# Reading a Nanobody's Interface with LexA, Substitution by Substitution

A single tyrosine stands out on the surface considered here: an aromatic ring on a strand near the end of the chain, flanked by lysines and aliphatic residues and facing a helix. It belongs to the target, a LexA repressor from Blautia, possibly one domain of the full protein. LexA is best known for holding bacterial DNA-damage response genes in check.

The binder is a nanobody, changed by substitutions tried in turn on the running best. Structures and verdicts alike were computed, the verdicts from how the predicted interfaces looked; nothing was measured.

Target, LexA repressor: MKTEPTKRQMDVYNFIVAYITKNMYSPSVRDICKAIGINSTSAVWVHLEALKRWGLIDYQPAQTRSIVLKGYKLVKE
Starting nanobody: QVQLVESGGGLVQAGGSLKVSCAASGRTFSTATMAWFRQAPGKEREFVSGINRDRIKLYADSVKGRFTISRDNTKNTVSLQMDSLKPEDTAVYYCAADTRSDGTVTPTEPWDYWGQGTQVTVSS

This is the structural model for those sequences.
């Protein structure tokens, strides 16, 4: 039983938060691959599913750029 | 160097409103990402709201719709208007700055500058 996300999972999460708060839209899986230095989209999907189980994000697997942050609301004025 | 000084804290009844402000000194204020965190007794510090140089705002769900963050780059201030206050909003509110970011708001990453805090107390 794990009590917190792994270091690698948090690196992915922090990139997702940074990307969304800068751009106002979700990164793609390829954006995550490039930023984190992960050569496999399958590995990124595993991390995304783990982050979803932690309640940090949600996403639609069949939809590109569909990652949303749980627990926060983004506003642009 | 950047120095942050909070003001505007106080005692308010539940349902009331309060505005806390943060005065910043330093040459990088207009490009810095600014945020408010809070810490209640016996609890870990938590992110409340952040605002980047382009006024993209992030709110914790617990305060969204009740709190409004704003910045005034001519006065080097960031403010948090708090409406519909609840007893659970009672905390020391800290201003924070991230001068190393390129326009991100990242609640879970370290922030480089912190104020001393201002106490907000909401009575039932």

Numbering runs sequentially along each chain, so it differs from standard antibody schemes.

The distinctive target residue is Tyr72. In the starting model, the binder's Phe47, Leu58, Asp61 and Pro107 all lay against it. The binder's second loop (CDR2) ran along the target strand, with backbone hydrogen bonds from Lys57 to Val75 and from Tyr59 to Lys73. Its third loop (CDR3) met the target helix around Asn14, Ala18, Thr21 and Lys22.

## Lysine 57 to leucine

Lysine 57 to leucine was evaluated for its effect on binding to LexA, and the predicted call was favorable. Lys57, in CDR2, had packed against the target's Val75 and Glu77 and formed a salt bridge with Glu77. Leu57 gave up that salt bridge but kept the packing and the backbone bond to Val75. A nonpolar side chain probably suits Val75 better than a charged one. Leu57 was carried forward.

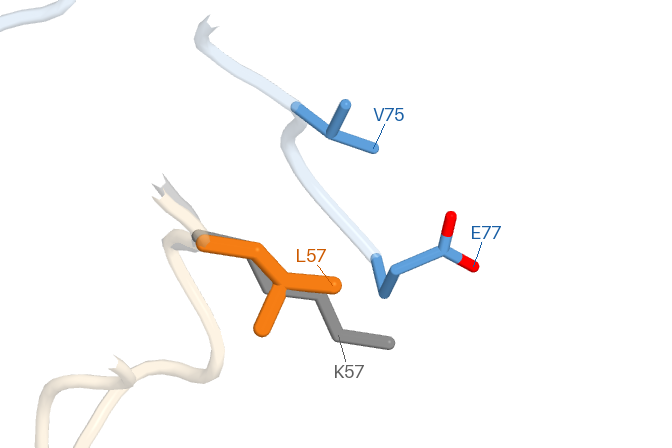
Lysine 57 to leucine, with the old side chain gray, the new one orange and the target's Val75 and Glu77 blue. The close-ups each come from a single predicted structure, whose polar contacts are dashed; the text follows the consensus of the predictions, so the two can differ.

## Tyrosine 59 to arginine with glutamate 109 to tyrosine

Carrying tyrosine 59 to arginine and glutamate 109 to tyrosine, the modelled complex appeared far less stable than the running best. Arg59, in CDR2, kept the backbone bond to the target's Lys73 but lost Tyr59's packing on Val75. Tyr109, in CDR3, still touched Asn14, as Glu109 had. Placing a positive charge near Lys73 may have hurt, but the two substitutions cannot be separated. Neither was kept.

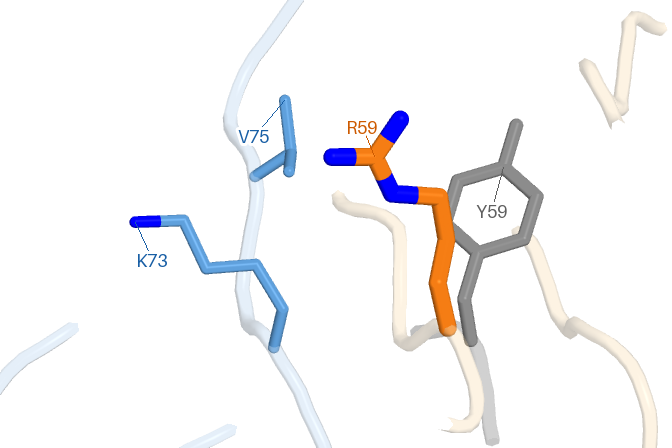
Tyrosine 59 to arginine, beside the target's Lys73 and Val75.

## Valine 105 to isoleucine

Predicted binding to the target was examined for the valine 105 to isoleucine variant, and the result was a gain over the running best. Residue 105 sits in CDR3, where its backbone bonds to the target's Thr21 and its side chain packs on the same residue. Both contacts survived, while the binder's Thr106 lost its touch on Val17. The likeliest benefit is isoleucine's slightly larger nonpolar surface. Ile105 joined Leu57 in the running best.

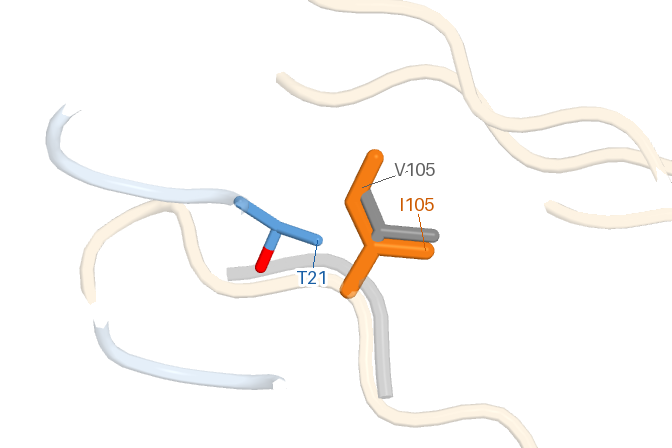
Valine 105 to isoleucine, next to the target's Thr21.

## Leucine 58 to tyrosine

For the leucine 58 to tyrosine variant, predicted binding was expected to be much weaker than the running best's. Leu58, in CDR2, had nestled among the target's Thr21, Tyr72 and Leu74. The model did not place Tyr58 reliably, so its contacts cannot explain the drop. A bulkier side chain with a polar hydroxyl may simply fit this nonpolar spot poorly. Leu58 stayed.

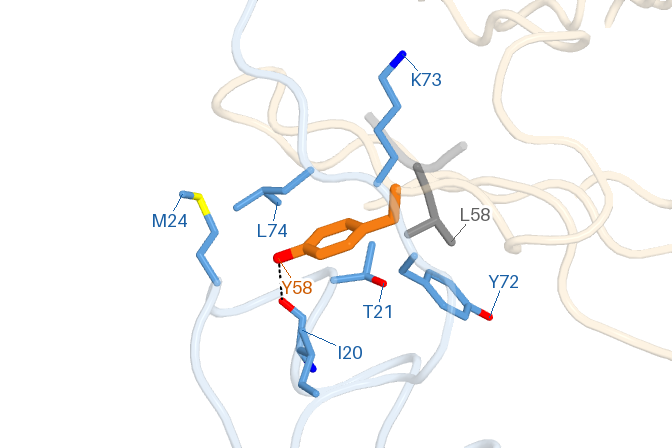
Leucine 58 to tyrosine, among the target's Ile20, Thr21, Met24, Tyr72, Lys73 and Leu74.

## Isoleucine 105 to tyrosine

The substitution isoleucine 105 to tyrosine underperformed the running best by a wide margin in prediction. Ile105 had packed on the target's Thr21 and bonded to it through its backbone. What Tyr105 did instead is uncertain, because its modelled position was not trustworthy. Its large aromatic ring was probably too big a change for a site filled by a compact aliphatic group. The running best kept Ile105.

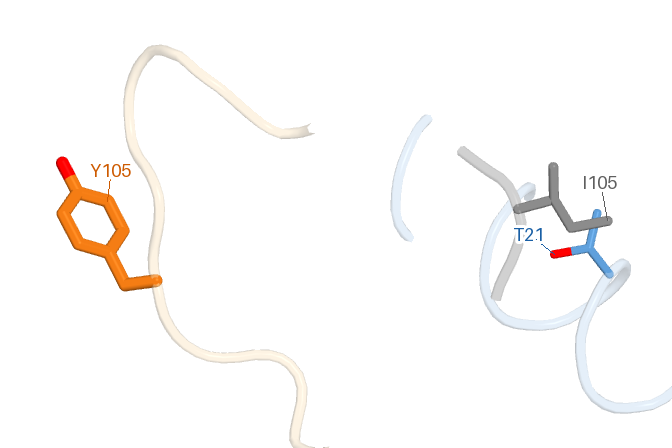
Isoleucine 105 to tyrosine, laid onto the earlier design's pose near the target's Thr21.

## Leucine 58 to tyrosine with tyrosine 59 to aspartate

Carrying leucine 58 to tyrosine and tyrosine 59 to aspartate, the binder formed a predicted interaction with the target far weaker than that of the running best. The contacts at stake were Leu58's packing on Thr21, Tyr72 and Leu74, and Tyr59's on Val75. Neither replacement was placed with confidence. Tyrosine at 58 had already brought a large predicted loss alone, so Asp59's share is unknown. Both were dropped.

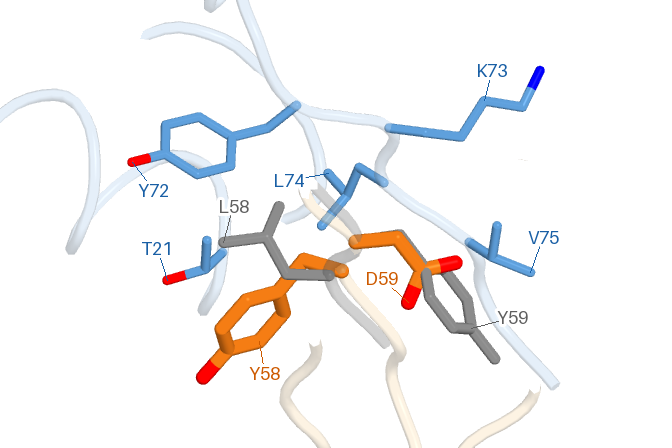
Leucine 58 to tyrosine and tyrosine 59 to aspartate, laid onto the earlier design's pose by the target's Thr21, Tyr72, Lys73, Leu74 and Val75.

## Arginine 55 to lysine with leucine 57 to asparagine

Arginine 55 to lysine and leucine 57 to asparagine were evaluated together for their effect on binding to LexA, and the predicted call was unfavorable. Arg55, in CDR2, had held the target's Glu77 through a salt bridge and a backbone bond; Lys55 made only marginal contact there. Asn57 kept the backbone bond to Val75 and gained a hydrogen bond to Glu77, but lost Leu57's packing. Swapping nonpolar surface for polarity may have cost more than it returned, though either change could be responsible. Arg55 and Leu57 remained.

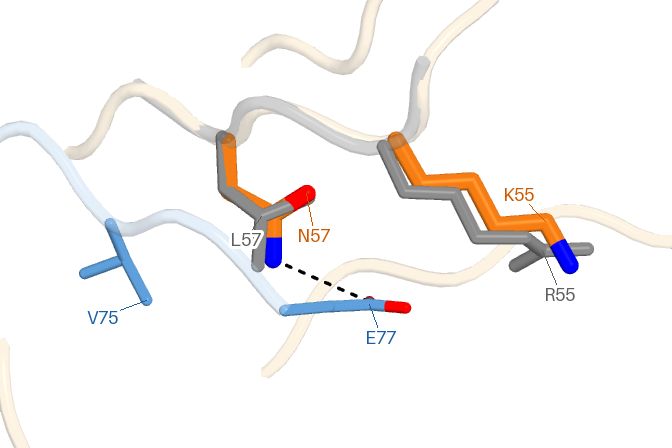
Arginine 55 to lysine and leucine 57 to asparagine, facing the target's Val75 and Glu77.

## Tyrosine 59 to glutamate

Carrying tyrosine 59 to glutamate, the modelled complex appeared about as stable as the running best. Glu59 kept the backbone bond to the target's Lys73 but no longer packed on Val75, and Leu57 lost its touch on Val75 too. A negative charge near Lys73 may have offset the lost packing. With no clear gain, Tyr59 was retained.

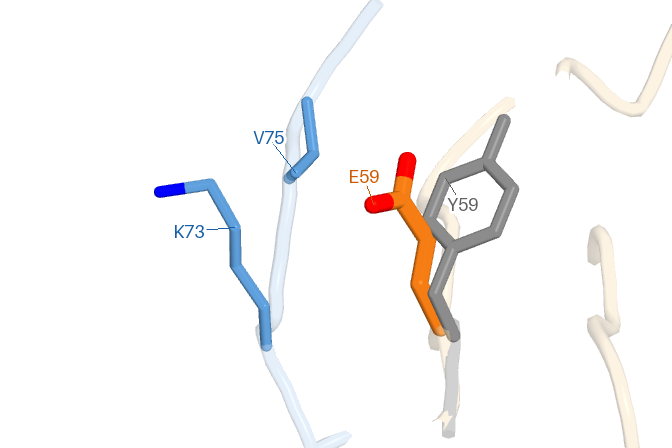
Tyrosine 59 to glutamate, beside the target's Lys73 and Val75.

## Isoleucine 105 to threonine

Predicted binding to the target was examined for the isoleucine 105 to threonine variant, and the result was a large loss relative to the running best. The model gave no dependable placement for Thr105, so the fate of the Thr21 contacts is unclear. The comparison with valine, the starting residue, is still instructive: threonine has nearly the same shape but carries a hydroxyl, so polarity is the likely problem. Ile105 held its place.

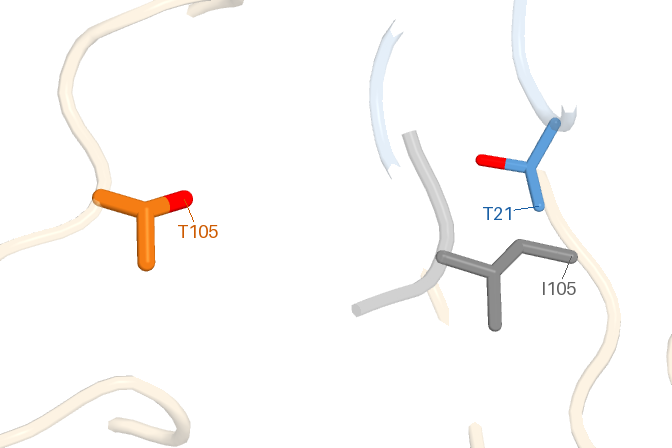
Isoleucine 105 to threonine, laid onto the earlier design's pose near the target's Thr21.

## Glycine 103 to phenylalanine

For the glycine 103 to phenylalanine variant, predicted binding was expected to be weaker than the running best's. Gly103, in CDR3, had made only slight contact with the target's Thr21 and Lys22. Phe103 packed on Lys22, and the binder's Thr108 newly touched Tyr13. These added contacts do not explain the decline. Gly103 was kept.

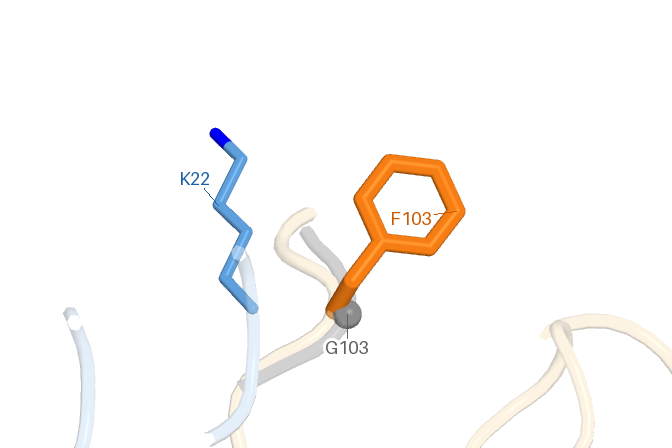
Glycine 103 to phenylalanine, against the target's Lys22.

## Leucine 58 to glutamate

The substitution leucine 58 to glutamate fell far short of the running best in prediction. Leu58's neighbors on the target, Thr21, Tyr72 and Leu74, offer mostly nonpolar surface. Glu58 could not be positioned reliably, but burying a negative charge there would be expected to be costly. Leu58 was retained.

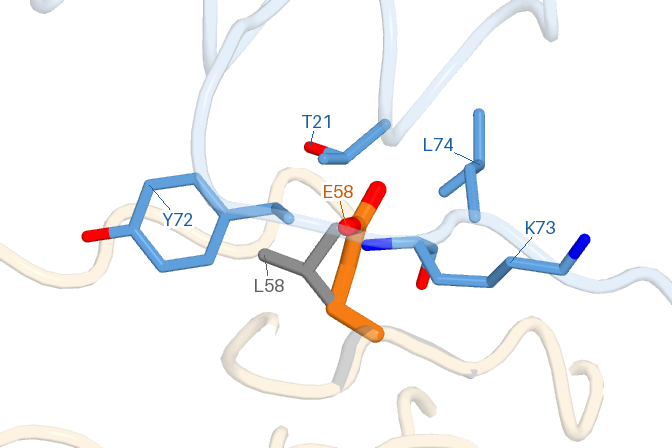
Leucine 58 to glutamate, laid onto the earlier design's pose among the target's Thr21, Tyr72, Lys73 and Leu74.

## Threonine 104 to isoleucine

Carrying threonine 104 to isoleucine, the binder formed a predicted interaction with the target much weaker than that of the running best. Thr104, in CDR3, had packed on the target's Ala18 and Lys22; Ile104 kept only Ala18. The binder's Thr106 also lost Ala18, while Glu109 gained a hydrogen bond to Asn14. The added bulk may have disturbed this part of the loop. Thr104 stayed.

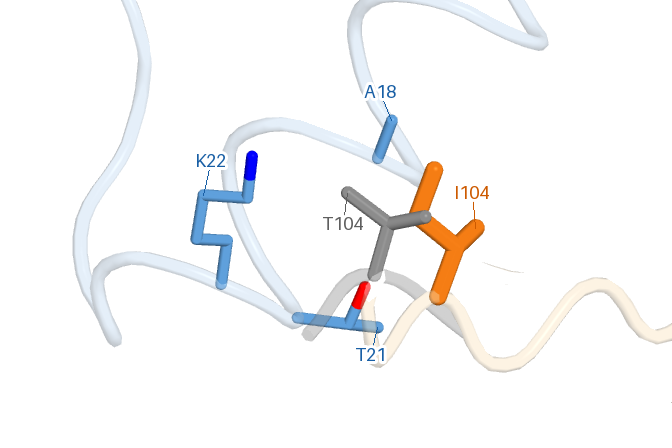
Threonine 104 to isoleucine, near the target's Ala18, Thr21 and Lys22.

## Leucine 57 to threonine with threonine 104 to isoleucine

Leucine 57 to threonine and threonine 104 to isoleucine were evaluated together for their effect on binding to LexA, and the predicted call was strongly unfavorable. Neither new side chain had a trustworthy placement, so the contacts offer no explanation. Isoleucine at 104 had already produced a large predicted loss alone, leaving Thr57's effect unresolved. The running best was unchanged.

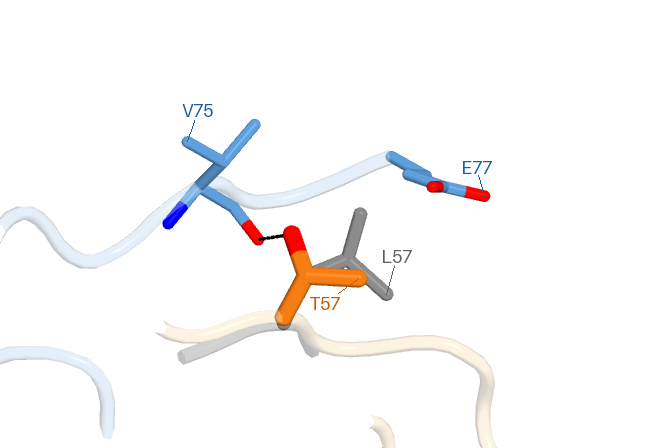
Leucine 57 to threonine, beside the target's Val75 and Glu77.

## Leucine 57 to alanine with tyrosine 59 to threonine

Carrying leucine 57 to alanine and tyrosine 59 to threonine, the modelled complex appeared less stable than the running best. Both residues kept their backbone bonds, to the target's Val75 and Lys73 respectively, but both lost their side-chain packing on Val75. Smaller side chains probably left too little contact surface, though the pair does not show which loss mattered more. Leu57 and Tyr59 were kept.

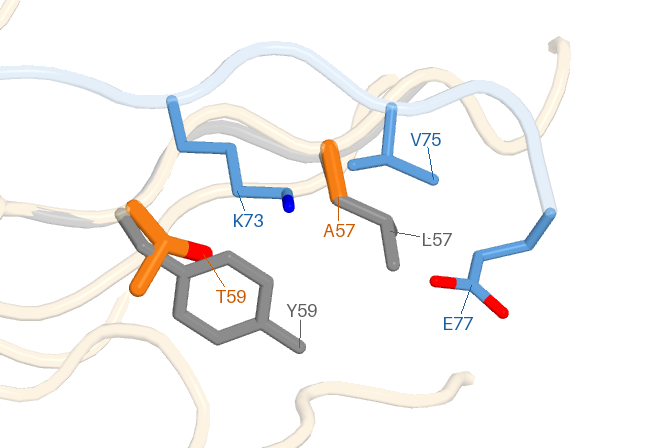
Leucine 57 to alanine and tyrosine 59 to threonine, along the target's Lys73, Val75 and Glu77.

## Leucine 57 to methionine

Predicted binding to the target was examined for the leucine 57 to methionine variant, and the result was near parity with the running best. Met57 preserved the backbone bond to Val75 and the packing on Val75 and Glu77, although the binder's Arg55 lost its backbone bond to Glu77. Methionine is also nonpolar and of similar size, which plausibly explains the match. Leu57 remained in place.

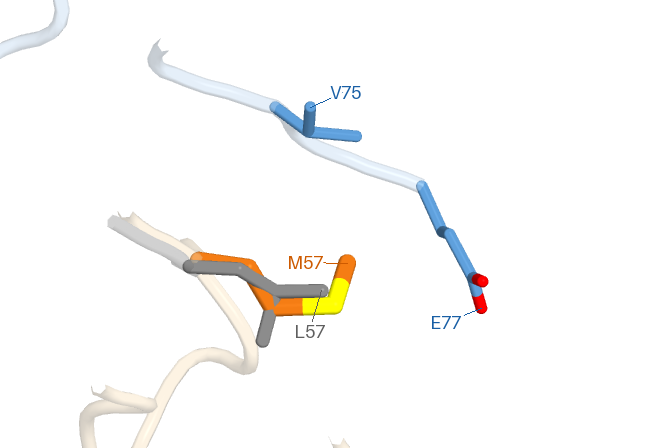
Leucine 57 to methionine, packed by the target's Val75 and Glu77.

## Leucine 58 to phenylalanine with glycine 103 to tyrosine

For the variant with leucine 58 to phenylalanine and glycine 103 to tyrosine, predicted binding was expected to be far weaker than the running best's. Neither aromatic side chain was confidently placed. Both substitutions add considerable bulk, a plausible source of trouble, but the pair cannot show which one did the harm. Leu58 and Gly103 stayed.

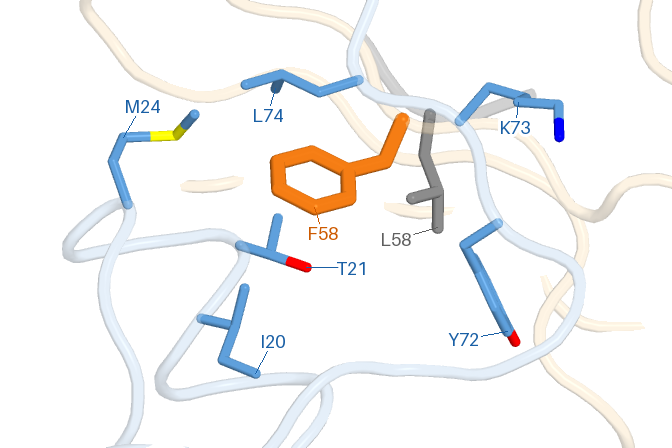
Leucine 58 to phenylalanine, among the target's Ile20, Thr21, Met24, Tyr72, Lys73 and Leu74.

## Threonine 104 to alanine with threonine 106 to asparagine

The pair threonine 104 to alanine and threonine 106 to asparagine outperformed the running best in prediction. Ala104 kept the packing on the target's Ala18 and Lys22. Thr106 had packed on Ala18; Asn106 instead packed on Val17, and its side chain hydrogen-bonded to the backbone of Asn14. Elsewhere on the binder, Asn52 gained a bond to Thr21's backbone and Glu109 one to Asn14. The added polar contacts may have helped, but the two substitutions were not tested apart. Both were carried forward.

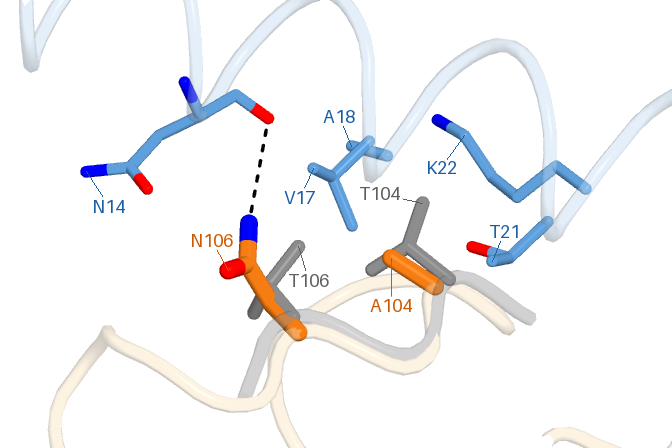
Threonine 104 to alanine and threonine 106 to asparagine, along the target's Asn14, Val17, Ala18, Thr21 and Lys22.

## Leucine 57 to tryptophan

Carrying leucine 57 to tryptophan, the binder formed a predicted interaction with the target far weaker than that of the running best. Trp57 kept the backbone bond to Val75 and packed on it, but lost contact with Glu77, and the binder's Ile56 lost its touch on Thr21. Tryptophan's bulk was probably too much here. Leu57 was retained.

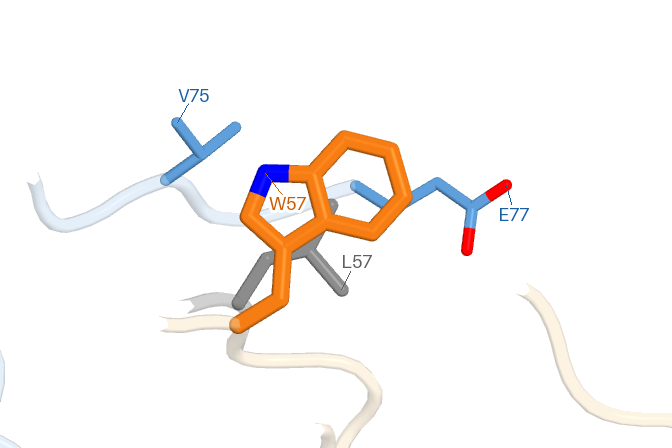
Leucine 57 to tryptophan, beside the target's Val75 and Glu77.

## What this target wants from a binder

The overall best design combined Leu57, Ile105, Ala104 and Asn106, and was predicted to bind far better than the start.

Final nanobody: QVQLVESGGGLVQAGGSLKVSCAASGRTFSTATMAWFRQAPGKEREFVSGINRDRILLYADSVKGRFTISRDNTKNTVSLQMDSLKPEDTAVYYCAADTRSDGAINPTEPWDYWGQGTQVTVSS

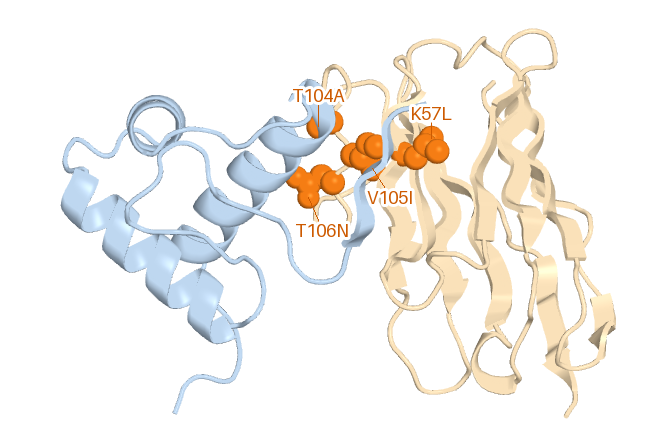
The whole final complex, with the target pale blue, the binder pale orange and the side chains that differ from the start shown as orange spheres.

The predictions favor a nonpolar CDR2 against the target strand. At binder position 58, they favor leucine beside Thr21, Tyr72 and Leu74; tyrosine and glutamate each brought large losses, and phenylalanine failed in a pair. Position 57 favors a mid-sized nonpolar side chain, leucine or methionine, over lysine or bulky tryptophan. Position 59 looks more forgiving: glutamate matched tyrosine, while arginine, aspartate and threonine were tried only in losing combinations.

In CDR3, position 105 favors a compact aliphatic side chain against Thr21, with isoleucine ahead of valine and both tyrosine and threonine best avoided. Position 104 disfavors isoleucine; alanine did well there, but only alongside Asn106, which reaches the helix backbone at Asn14. Glycine is the safer choice at 103, since phenylalanine weakened predicted binding. Keeping Arg55 and Glu109 near Glu77 and Asn14 is reasonable, though their replacements were never tested alone.